The target was a carrier domain-containing protein from Orrella dioscoreae.

Target sequence: MPASAADTTTLTSVLQEEIAAALGVPHAALQEPDTRTLRERGLTSLQAIRVQYRVEERSGVQLGLADLLDASDLPALAQRLAGAPTPALPLQE

Starting antibody Fv: VH: QVQLVQSGAEVKKPGASVKVSCKAFGYTFTISAIHWVRQAPGQGLEWVGWILELLDLTRYAQKFQGRVTMTRDTSISTAYMELSRLRSDDTAVYYCARDNYWSGNAFDSWGQGTMVTVSS VL: DIQMTQSPSSVSASVGDRVTIACQASQYVSNYLNWYQQRPGKAPQLLIYKASSLHSGVPSRFSGSGSGTDFTLTINSLQPEDFATYYCQQNFRSPRTFGGGTKLEIK

Co-folded model of the target and the binder:
């Protein structure tokens, strides 16, 4: 059952979870502010490609490789990937 | 040089299944996806889904969910798409295509296509 | 699903002409927009990815532009081999979706 649009909060969580798993760090490490890009924090191209596909599998949104590696602010990345804002309440009815 | 070679044309009756193969030459499967795209005669292109070459991870278009299964055999660099409960509007050429993360995950290599005809 | 609308559906042109093909997405797709060329009886071939990047080996007479929802493929100085059908495709969200195609015919 595909979502009609990804919630920015949900997409942020998916990014944090998949990146943390790829880096082998606690999920909490990805919730703290950091000025370094993910590339600078040690995310390799191979790891980033895996994150791309897992994020798409979970959220339906394709994550560009450069967009991921050059990111330092995951909530901001999630907002860009979400596109038009999703309403706060579901509109599925 | 990268090449995707697909299995030959198939003629099927409604209700049957078809399994199309896509064998890669000139490279060994890597961490990327094989996509399946179909084209009904005289019509445009329709995405069916993808499977990762090295992991058993898939994503299907909702229209095909429950009827399509994508698999792969990494030992022979081959991806497969099986479509079940065929109906006449499944008549199409089925292409496999490789995405390339260096090209924005666009489809930079395509198989020659496999015609699947479903007729009563 | 994101609907991709191409215009025109067909165009007649002569060798040497400049042709512009438009593609509009029903929702924001950033620059995740690709263009493919399909010659009769052949598989599609990648021309442009990420809205404006030329795929390796594609002649410089092809160019792409646009972002968000409105995109354009331009072919400058048409050659005989350019008479084909052109498809836009978004790969921002699943399912990936294609435009209906633009058939470029010799005048």
């Amino acid at each position: 059952m595909p979502a009609s649009a990804a919630d920015t909060t949900t997409l942020t969580s998916v990014l944090q979870e998949e990146i943390a798993a790829a880096l082998g760090v606690p999920h909490a490490a990805l919730q703290e502010p950091d000025t370094r890009t993910l590339r600078e924090r040690g995310l390799t191209s191979l790891q980033a490609i895996r994150v791309q596909y897992r994020v798409e599998e979970r959220s339906g949104v394709q994550l560009g490789l450069a967009d991921l590696l050059d990111a330092s602010d995951l909530p901001a990345l999630a907002q860009r990937l979400a596109g038009a804002p999703t309403p706060a309440l579901p509109l599925q009815e | 040089q990268v090449q995707l070679v697909q299995s030959g044309a198939e003629v099927k009756k409604p209700g049957a299944s078809v399994k199309v193969s896509c064998k890669a030459f000139g490279y060994t499967f890597t961490i990327s996806a094989i996509h399946w795209v179909r084209q009904a005669p005289g019509q445009g292109l329709e995405w069916v889904g993808w499977i990762l070459e090295l992991l058993d991870l898939t994503r299907y278009a909702q229209k095909f969910q429950g009827r399509v299964t994508m698999t792969r055999d990494t030992s022979i660099s081959t991806a497969y798409m099986e479509l079940s409960r065929l109906r006449s509007d499944d008549t199409a050429v089925y292409y496999c295509a490789r995405d390339n993360y260096w090209s924005g995950n666009a489809f930079d290599s395509w198989g020659q296509g496999t015609m699947v005809t479903v007729s009563s | 699903d994101i609907q991709m609308t191409q215009s025109p559906s067909s165009v007649s042109a002569s060798v040497g002409d400049r042709v512009t093909i438009a593609c509009q997405a029903s929702q924001y797709v950033s620059n995740y927009l690709n263009w493919y060329q399909q010659r009769p009886g052949k598989a599609p071939q990648l021309l442009i990815y990420k809205a404006s990047s030329l795929h390796s080996g594609v002649p410089s007479r092809f160019s792409g532009s646009g972002s968000g929802t409105d995109f354009t493929l331009t072919i400058n100085s048409l050659q005989p081999e350019d008479f084909a059908t052109y498809y836009c495709q978004q790969n921002f969200r699943s399912p990936r979706t294609f435009g209906g195609g633009t058939k470029l015919e010799i005048k």

All structures and effects on binding described here were computed, and would have to be tested by experiment.

The first mutant, VH N105T (numbered sequentially along each chain), ranked about level with the starting design. In CDR-H3, asparagine had hydrogen-bonded to target Gln52, Tyr53 and Gln62, whereas threonine only grazed Gly64. The antibody shifted, with VH Leu57 and Arg59 replacing VH Ala33 and Leu52 against target Tyr53, which may have offset the loss. The starting design remained the current lead.

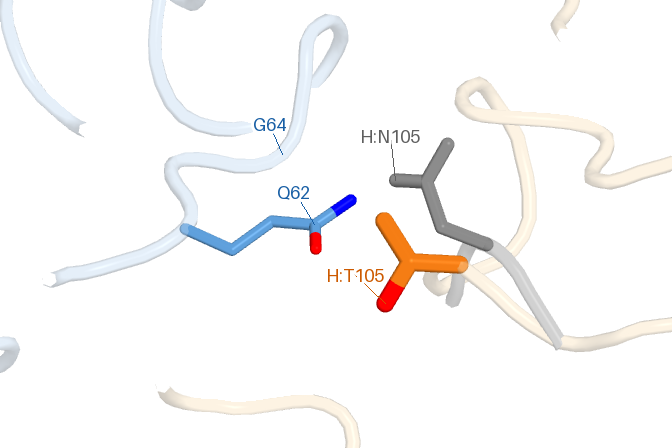
VH N105T near target Gln62 and Gly64 (blue), with the old side chain in gray, the new one in orange and the earlier binder superposed on the new pose. These views use one predicted model apiece and draw its polar contacts as dashes; a bond that most other predictions lack is treated as absent in the text.

VL N91T, in CDR-L3, was predicted to diminish binding. Asparagine had made a hydrogen bond to target Gln62, which the shorter, branched threonine might not reach. The mutant could not be placed reliably on the target, however, so its contacts were unknown.

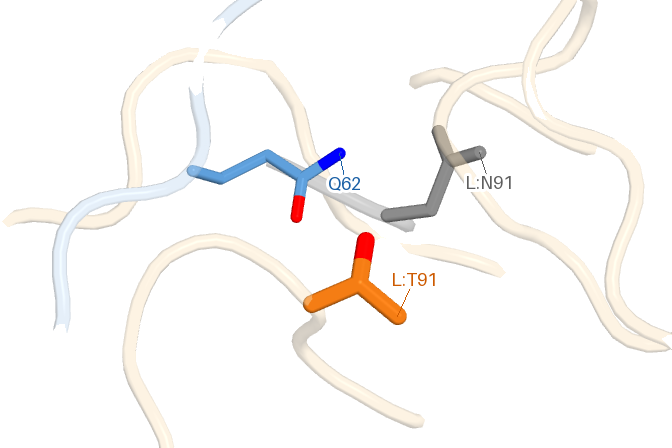
VL N91T beside target Gln62.

With VH L52F, the modelled interface improved. This CDR-H2 leucine had rested against target Tyr53; phenylalanine kept that contact and extended to Ile49, while VH Leu57 also settled against the tyrosine. The larger aromatic side chain probably covered this hydrophobic face of the target helix more fully. The mutant became the current lead.

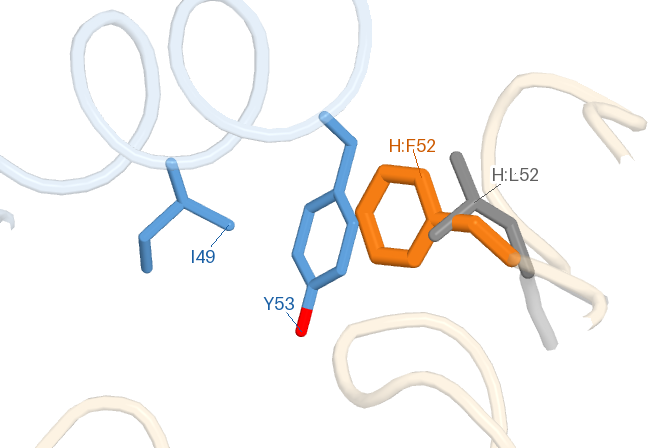
VH L52F with target Ile49 and Tyr53.

VH D99G left the ranking essentially unchanged and was not retained. The CDR-H3 aspartate had hydrogen-bonded to target Tyr53 and lain against it, while glycine made no persistent contact. Elsewhere, VL Tyr28 and Asn91 gained hydrogen bonds as VL Arg93 and Arg96 lost them. The aspartate appeared dispensable, perhaps because other residues already held the tyrosine.

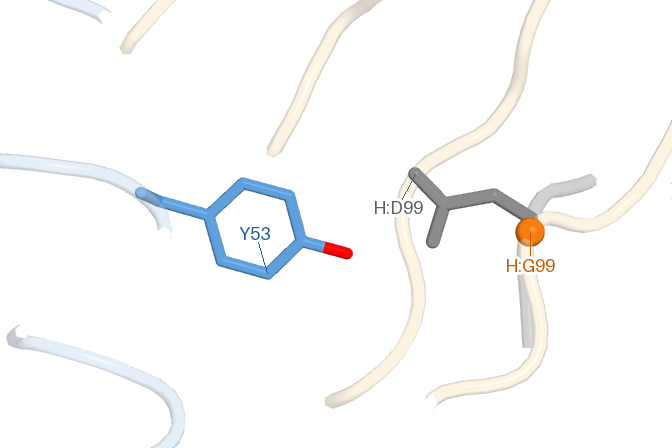
VH D99G next to target Tyr53.

The substitution VH N105V was expected to hurt binding severely. It removed the amide that had bonded to target Gln52, Tyr53 and Gln62, and no dependable binding arrangement emerged. Valine resembles the tolerated threonine in shape but has no hydroxyl, suggesting that this site needed a side chain with some polarity.

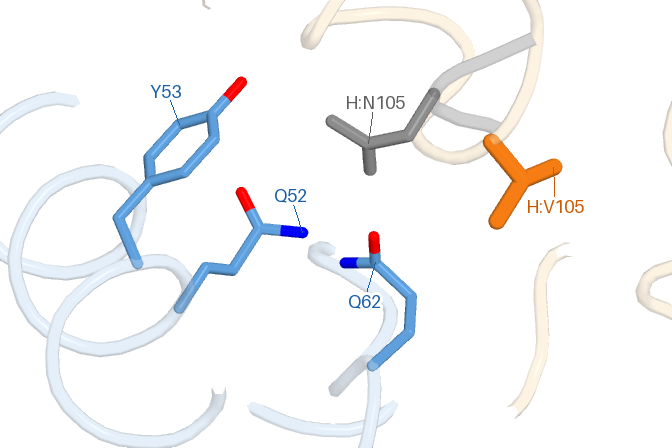
VH N105V superposed on the earlier design's pose, with target Gln52, Tyr53 and Gln62.

The VL R93H mutant ranked lower than the current lead. Arginine had lain along target Val61 and donated hydrogen bonds to the backbone of Leu81 and Ala82, at the end of a helix. Histidine only brushed target Met1, Gly60 and Val61, and VL Arg96 lost its bond to target Gln62. Exposed carbonyls at a helix end suit a long, positively charged donor, a role that histidine probably could not fill.

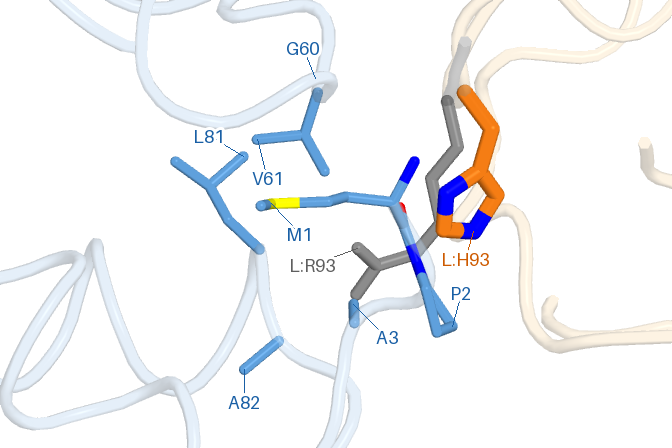
VL R93H among target residues including Met1, Gly60, Val61, Leu81 and Ala82.

The modelled interface deteriorated sharply with VL S94P. Serine had hydrogen-bonded to target Glu56 and paired backbone to backbone with Gly60. Proline has neither a hydroxyl nor a backbone amide hydrogen, and it restricts loop geometry, so it plausibly disrupted these interactions. The predicted complex was too uncertain to confirm this.

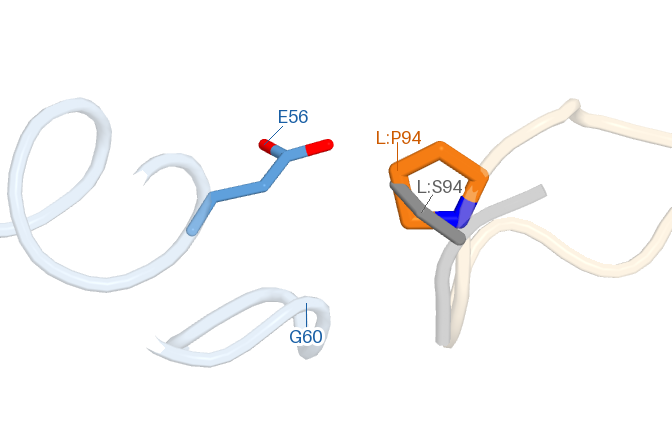
VL S94P with target Glu56 and Gly60.

VH L55E was predicted to boost binding greatly. Leucine in CDR-H2 had leaned against target Arg50 and Arg54 without balancing their charge, whereas glutamate formed salt bridges with them. VH Phe52 also gained contact with target Arg50, although VL Arg96 lost its hydrogen bond to target Gln62. The target arginines lay one helical turn apart, and supplying this basic patch with a carboxylate most likely explained the gain. The substitution joined VH L52F in the current lead.

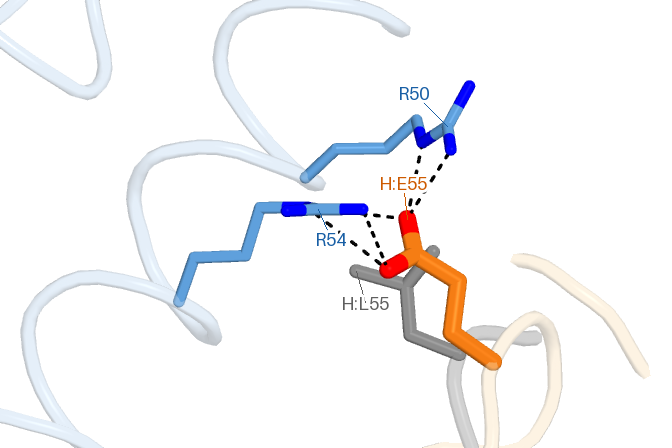
VH L55E alongside target Arg50 and Arg54.

Repeated in this background, VH D99G again made little predicted difference and was set aside. The hydrogen bond to target Tyr53 gave way to a glancing contact, while VH Ile31 met target Ile49 and VL Tyr28 met target Gly83. The agreement between backgrounds suggested that a hydrogen bond visible in a model need not contribute much overall.

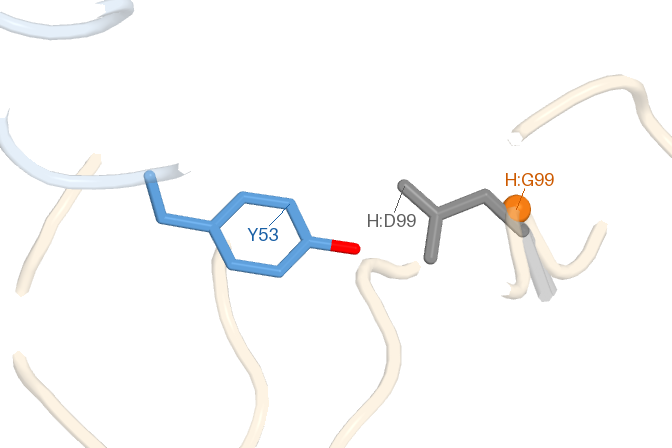
VH D99G and target Tyr53.

Introducing VL N91H lowered the ranking. Asparagine's hydrogen bond to target Gln62 was reduced to a marginal touch by histidine, and VL Ser94 lost its bond to target Glu56. New contacts from VL Arg93 and Arg96 evidently did not compensate. Since threonine had also fared poorly, the site seemed to prefer the size and shape of asparagine.

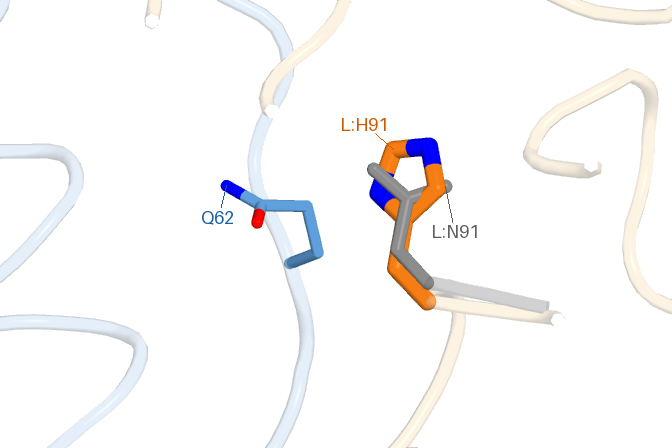
VL N91H next to target Gln62.

VL Y28W, in CDR-L1, was predicted to be roughly neutral. Tyrosine had contacted target Pro85, and tryptophan spread further onto Arg80 and Ala84. The extra coverage brought no clear benefit, possibly because it lay at the edge of the site, toward the target's tail. The current lead kept its tyrosine.

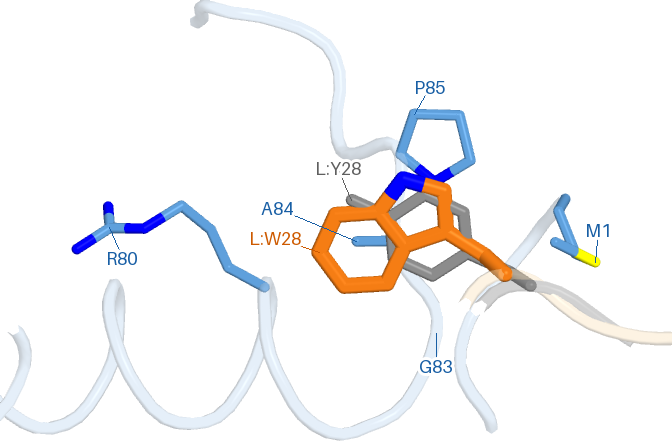
VL Y28W with target Met1, Arg80, Gly83, Ala84 and Pro85.

The substitution VL F92L was expected to help binding and was carried into the current lead. Like phenylalanine, leucine sat against target Leu81 and made a backbone hydrogen bond with Gln62. Meanwhile, VL Tyr32 lost its packing against that glutamine and VL Asn91 lost a hydrogen bond to it. The contacts therefore did not explain the gain, though the smaller side chain may have fitted more easily.

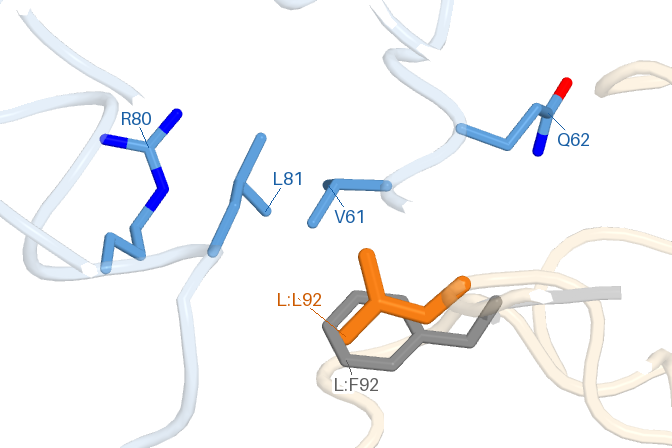
VL F92L among target Val61, Gln62, Arg80 and Leu81.

The VH R59T mutant ranked alongside the current lead and did not replace it. Arginine had bonded to the backbone of target Glu56 and Glu57 and touched Gly60; threonine scarcely reached Glu57. VH Trp50 and VL Ser94 also lost some packing. The arginine's interactions may have done little more than repay the cost of ordering its long side chain.

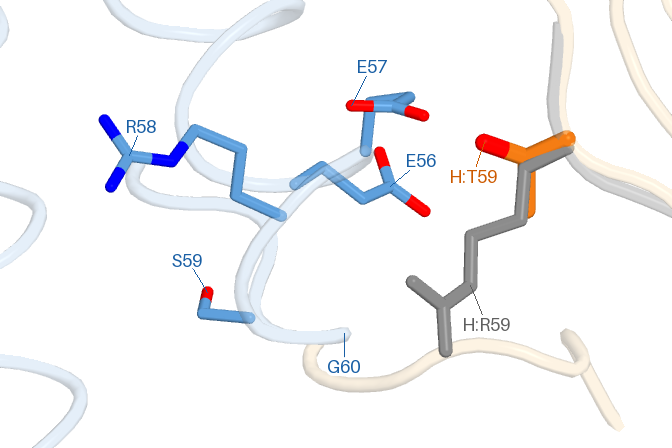
VH R59T beside the target segment from Glu56 to Gly60.

With VH A33P, in CDR-H1, the modelled interface deteriorated. Alanine had both contacted target Tyr53 and hydrogen-bonded to it through the backbone, but proline preserved only the packing. Because proline's backbone nitrogen cannot donate a hydrogen bond, that loss was the likely cause, and new contacts from VH Glu55, Trp102 and Asn105 did not make up for it.

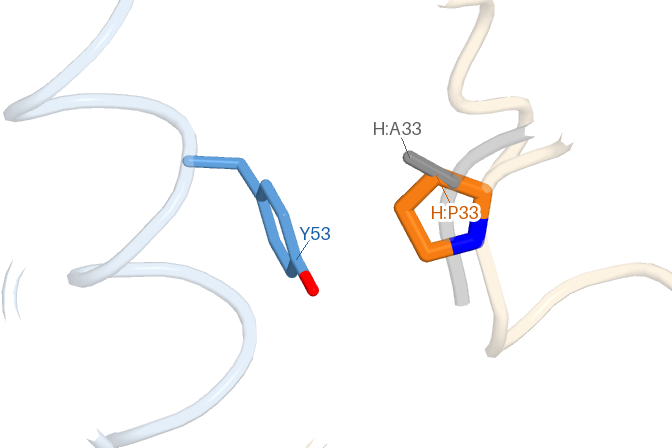
VH A33P with target Tyr53.

VH N105G was predicted to diminish binding. In the current lead, asparagine bonded to target Gln52 and lay against Gln62, while glycine retained only a faint contact with Gln62. VL Asn91 regained a hydrogen bond to that residue without rescuing the mutant. Together with threonine and valine, glycine pointed to a preference for a small polar side chain here.

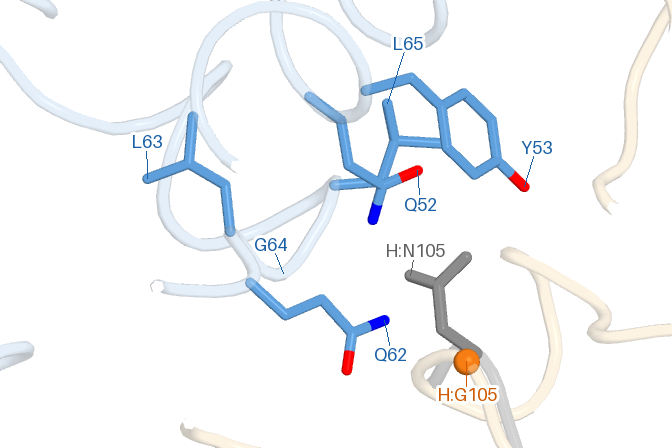
VH N105G with target Gln52, Tyr53 and the stretch from Gln62 to Leu65.

The VH E55S mutant ranked lower. Serine made no lasting target contact, so the salt bridges to Arg50 and Arg54 disappeared. VH Phe52 and Leu54 also lost their packing against target Arg50, although VH Ile31 gained contacts with target Leu46 and Ile49. Polarity alone thus seemed insufficient: glutamate's advantage over both leucine and serine probably lay in its charge, combined with adequate reach.

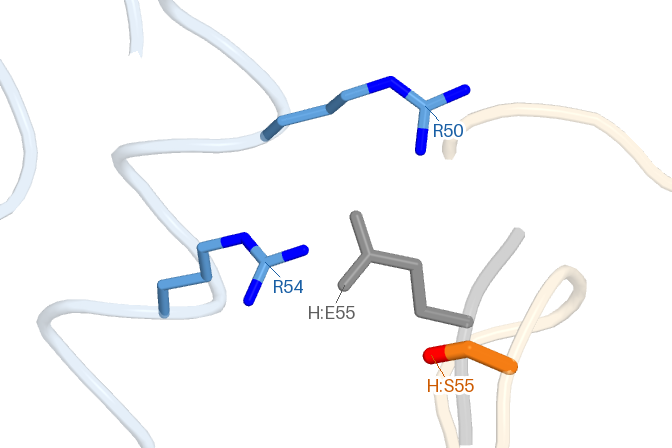
VH E55S near target Arg50 and Arg54.

VL S94N had no appreciable effect on predicted binding and was not adopted. Asparagine reproduced serine's hydrogen bond to target Glu56 and its backbone pairing with Gly60, adding some packing against Glu56. Nearby, VH Asn105 gained hydrogen bonds and VH Arg59 lost its bond to that glutamate's backbone. Unlike proline, asparagine apparently preserved what this position required.

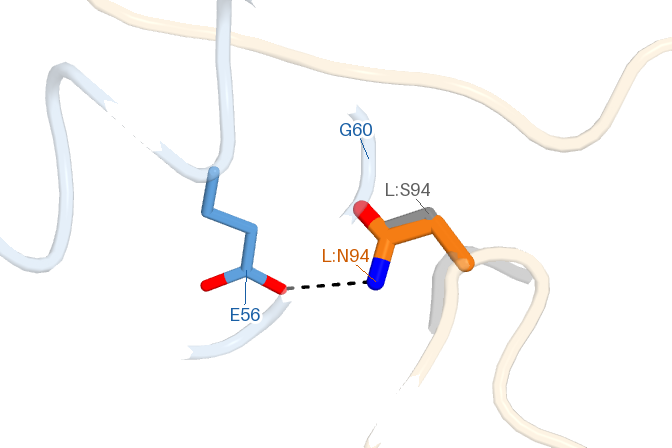
VL S94N beside target Glu56 and Gly60.

The modelled interface was about as favorable with VH W50F as without it, and tryptophan was retained. The indole had contacted target Tyr53, Glu56 and Glu57 and hydrogen-bonded to Glu56. Phenylalanine kept only the packing against Tyr53 and Glu56, and VH Arg59 and VL Ser94 also lost bonds to that glutamate. An aromatic ring appeared sufficient, perhaps aided by new contacts from VH Asn105 and VL Tyr32.

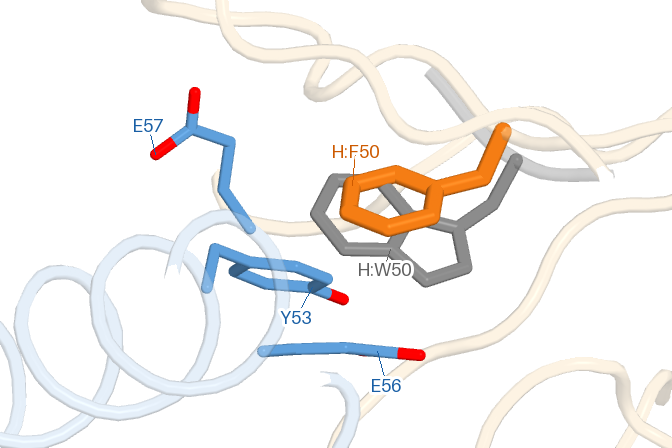
VH W50F with target Tyr53, Glu56 and Glu57.

The best design overall combined VH L52F, VH L55E and VL F92L. It ranked far higher than the starting antibody, and its interface was predicted with confidence.

Final sequence: VH: QVQLVQSGAEVKKPGASVKVSCKAFGYTFTISAIHWVRQAPGQGLEWVGWIFELEDLTRYAQKFQGRVTMTRDTSISTAYMELSRLRSDDTAVYYCARDNYWSGNAFDSWGQGTMVTVSS VL: DIQMTQSPSSVSASVGDRVTIACQASQYVSNYLNWYQQRPGKAPQLLIYKASSLHSGVPSRFSGSGSGTDFTLTINSLQPEDFATYYCQQNLRSPRTFGGGTKLEIK

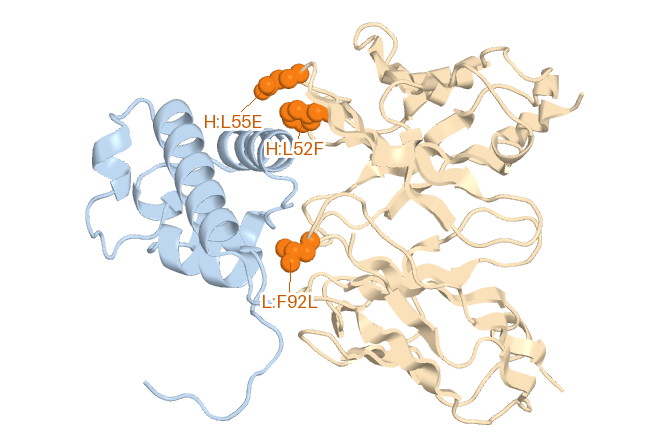
The whole final complex, with the target in pale blue, the binder in pale orange and the side chains that differ from the start as orange spheres.

Taken together, the predictions favored a binder that matched two neighboring surfaces of the target. On the helix bearing Ile49 and Tyr53, they favored hydrophobic cover, with phenylalanine at VH 52 and an aromatic ring at VH 50, together with a backbone at VH 33 free to hydrogen-bond to the tyrosine. Target Arg50 and Arg54 were best met by glutamate at VH 55, which gave the largest predicted gain; neither a hydrophobic nor a short neutral side chain served as well.

Along the target's Gly60 to Gly64 loop and the helix end at Leu81 and Ala82, the models favored backbone pairing through VL 92 and VL 94, with leucine at the former and serine or asparagine at the latter. They also preferred asparagine at VL 91, arginine at VL 93 and a small polar residue at VH 105. The choices to avoid were proline at VH 33 or VL 94, valine or glycine at VH 105, threonine or histidine at VL 91, and histidine at VL 93. Enlarging the ring at VL 28 or shortening the side chain at VH 59 or VH 99 changed the contacts but left predicted binding much the same.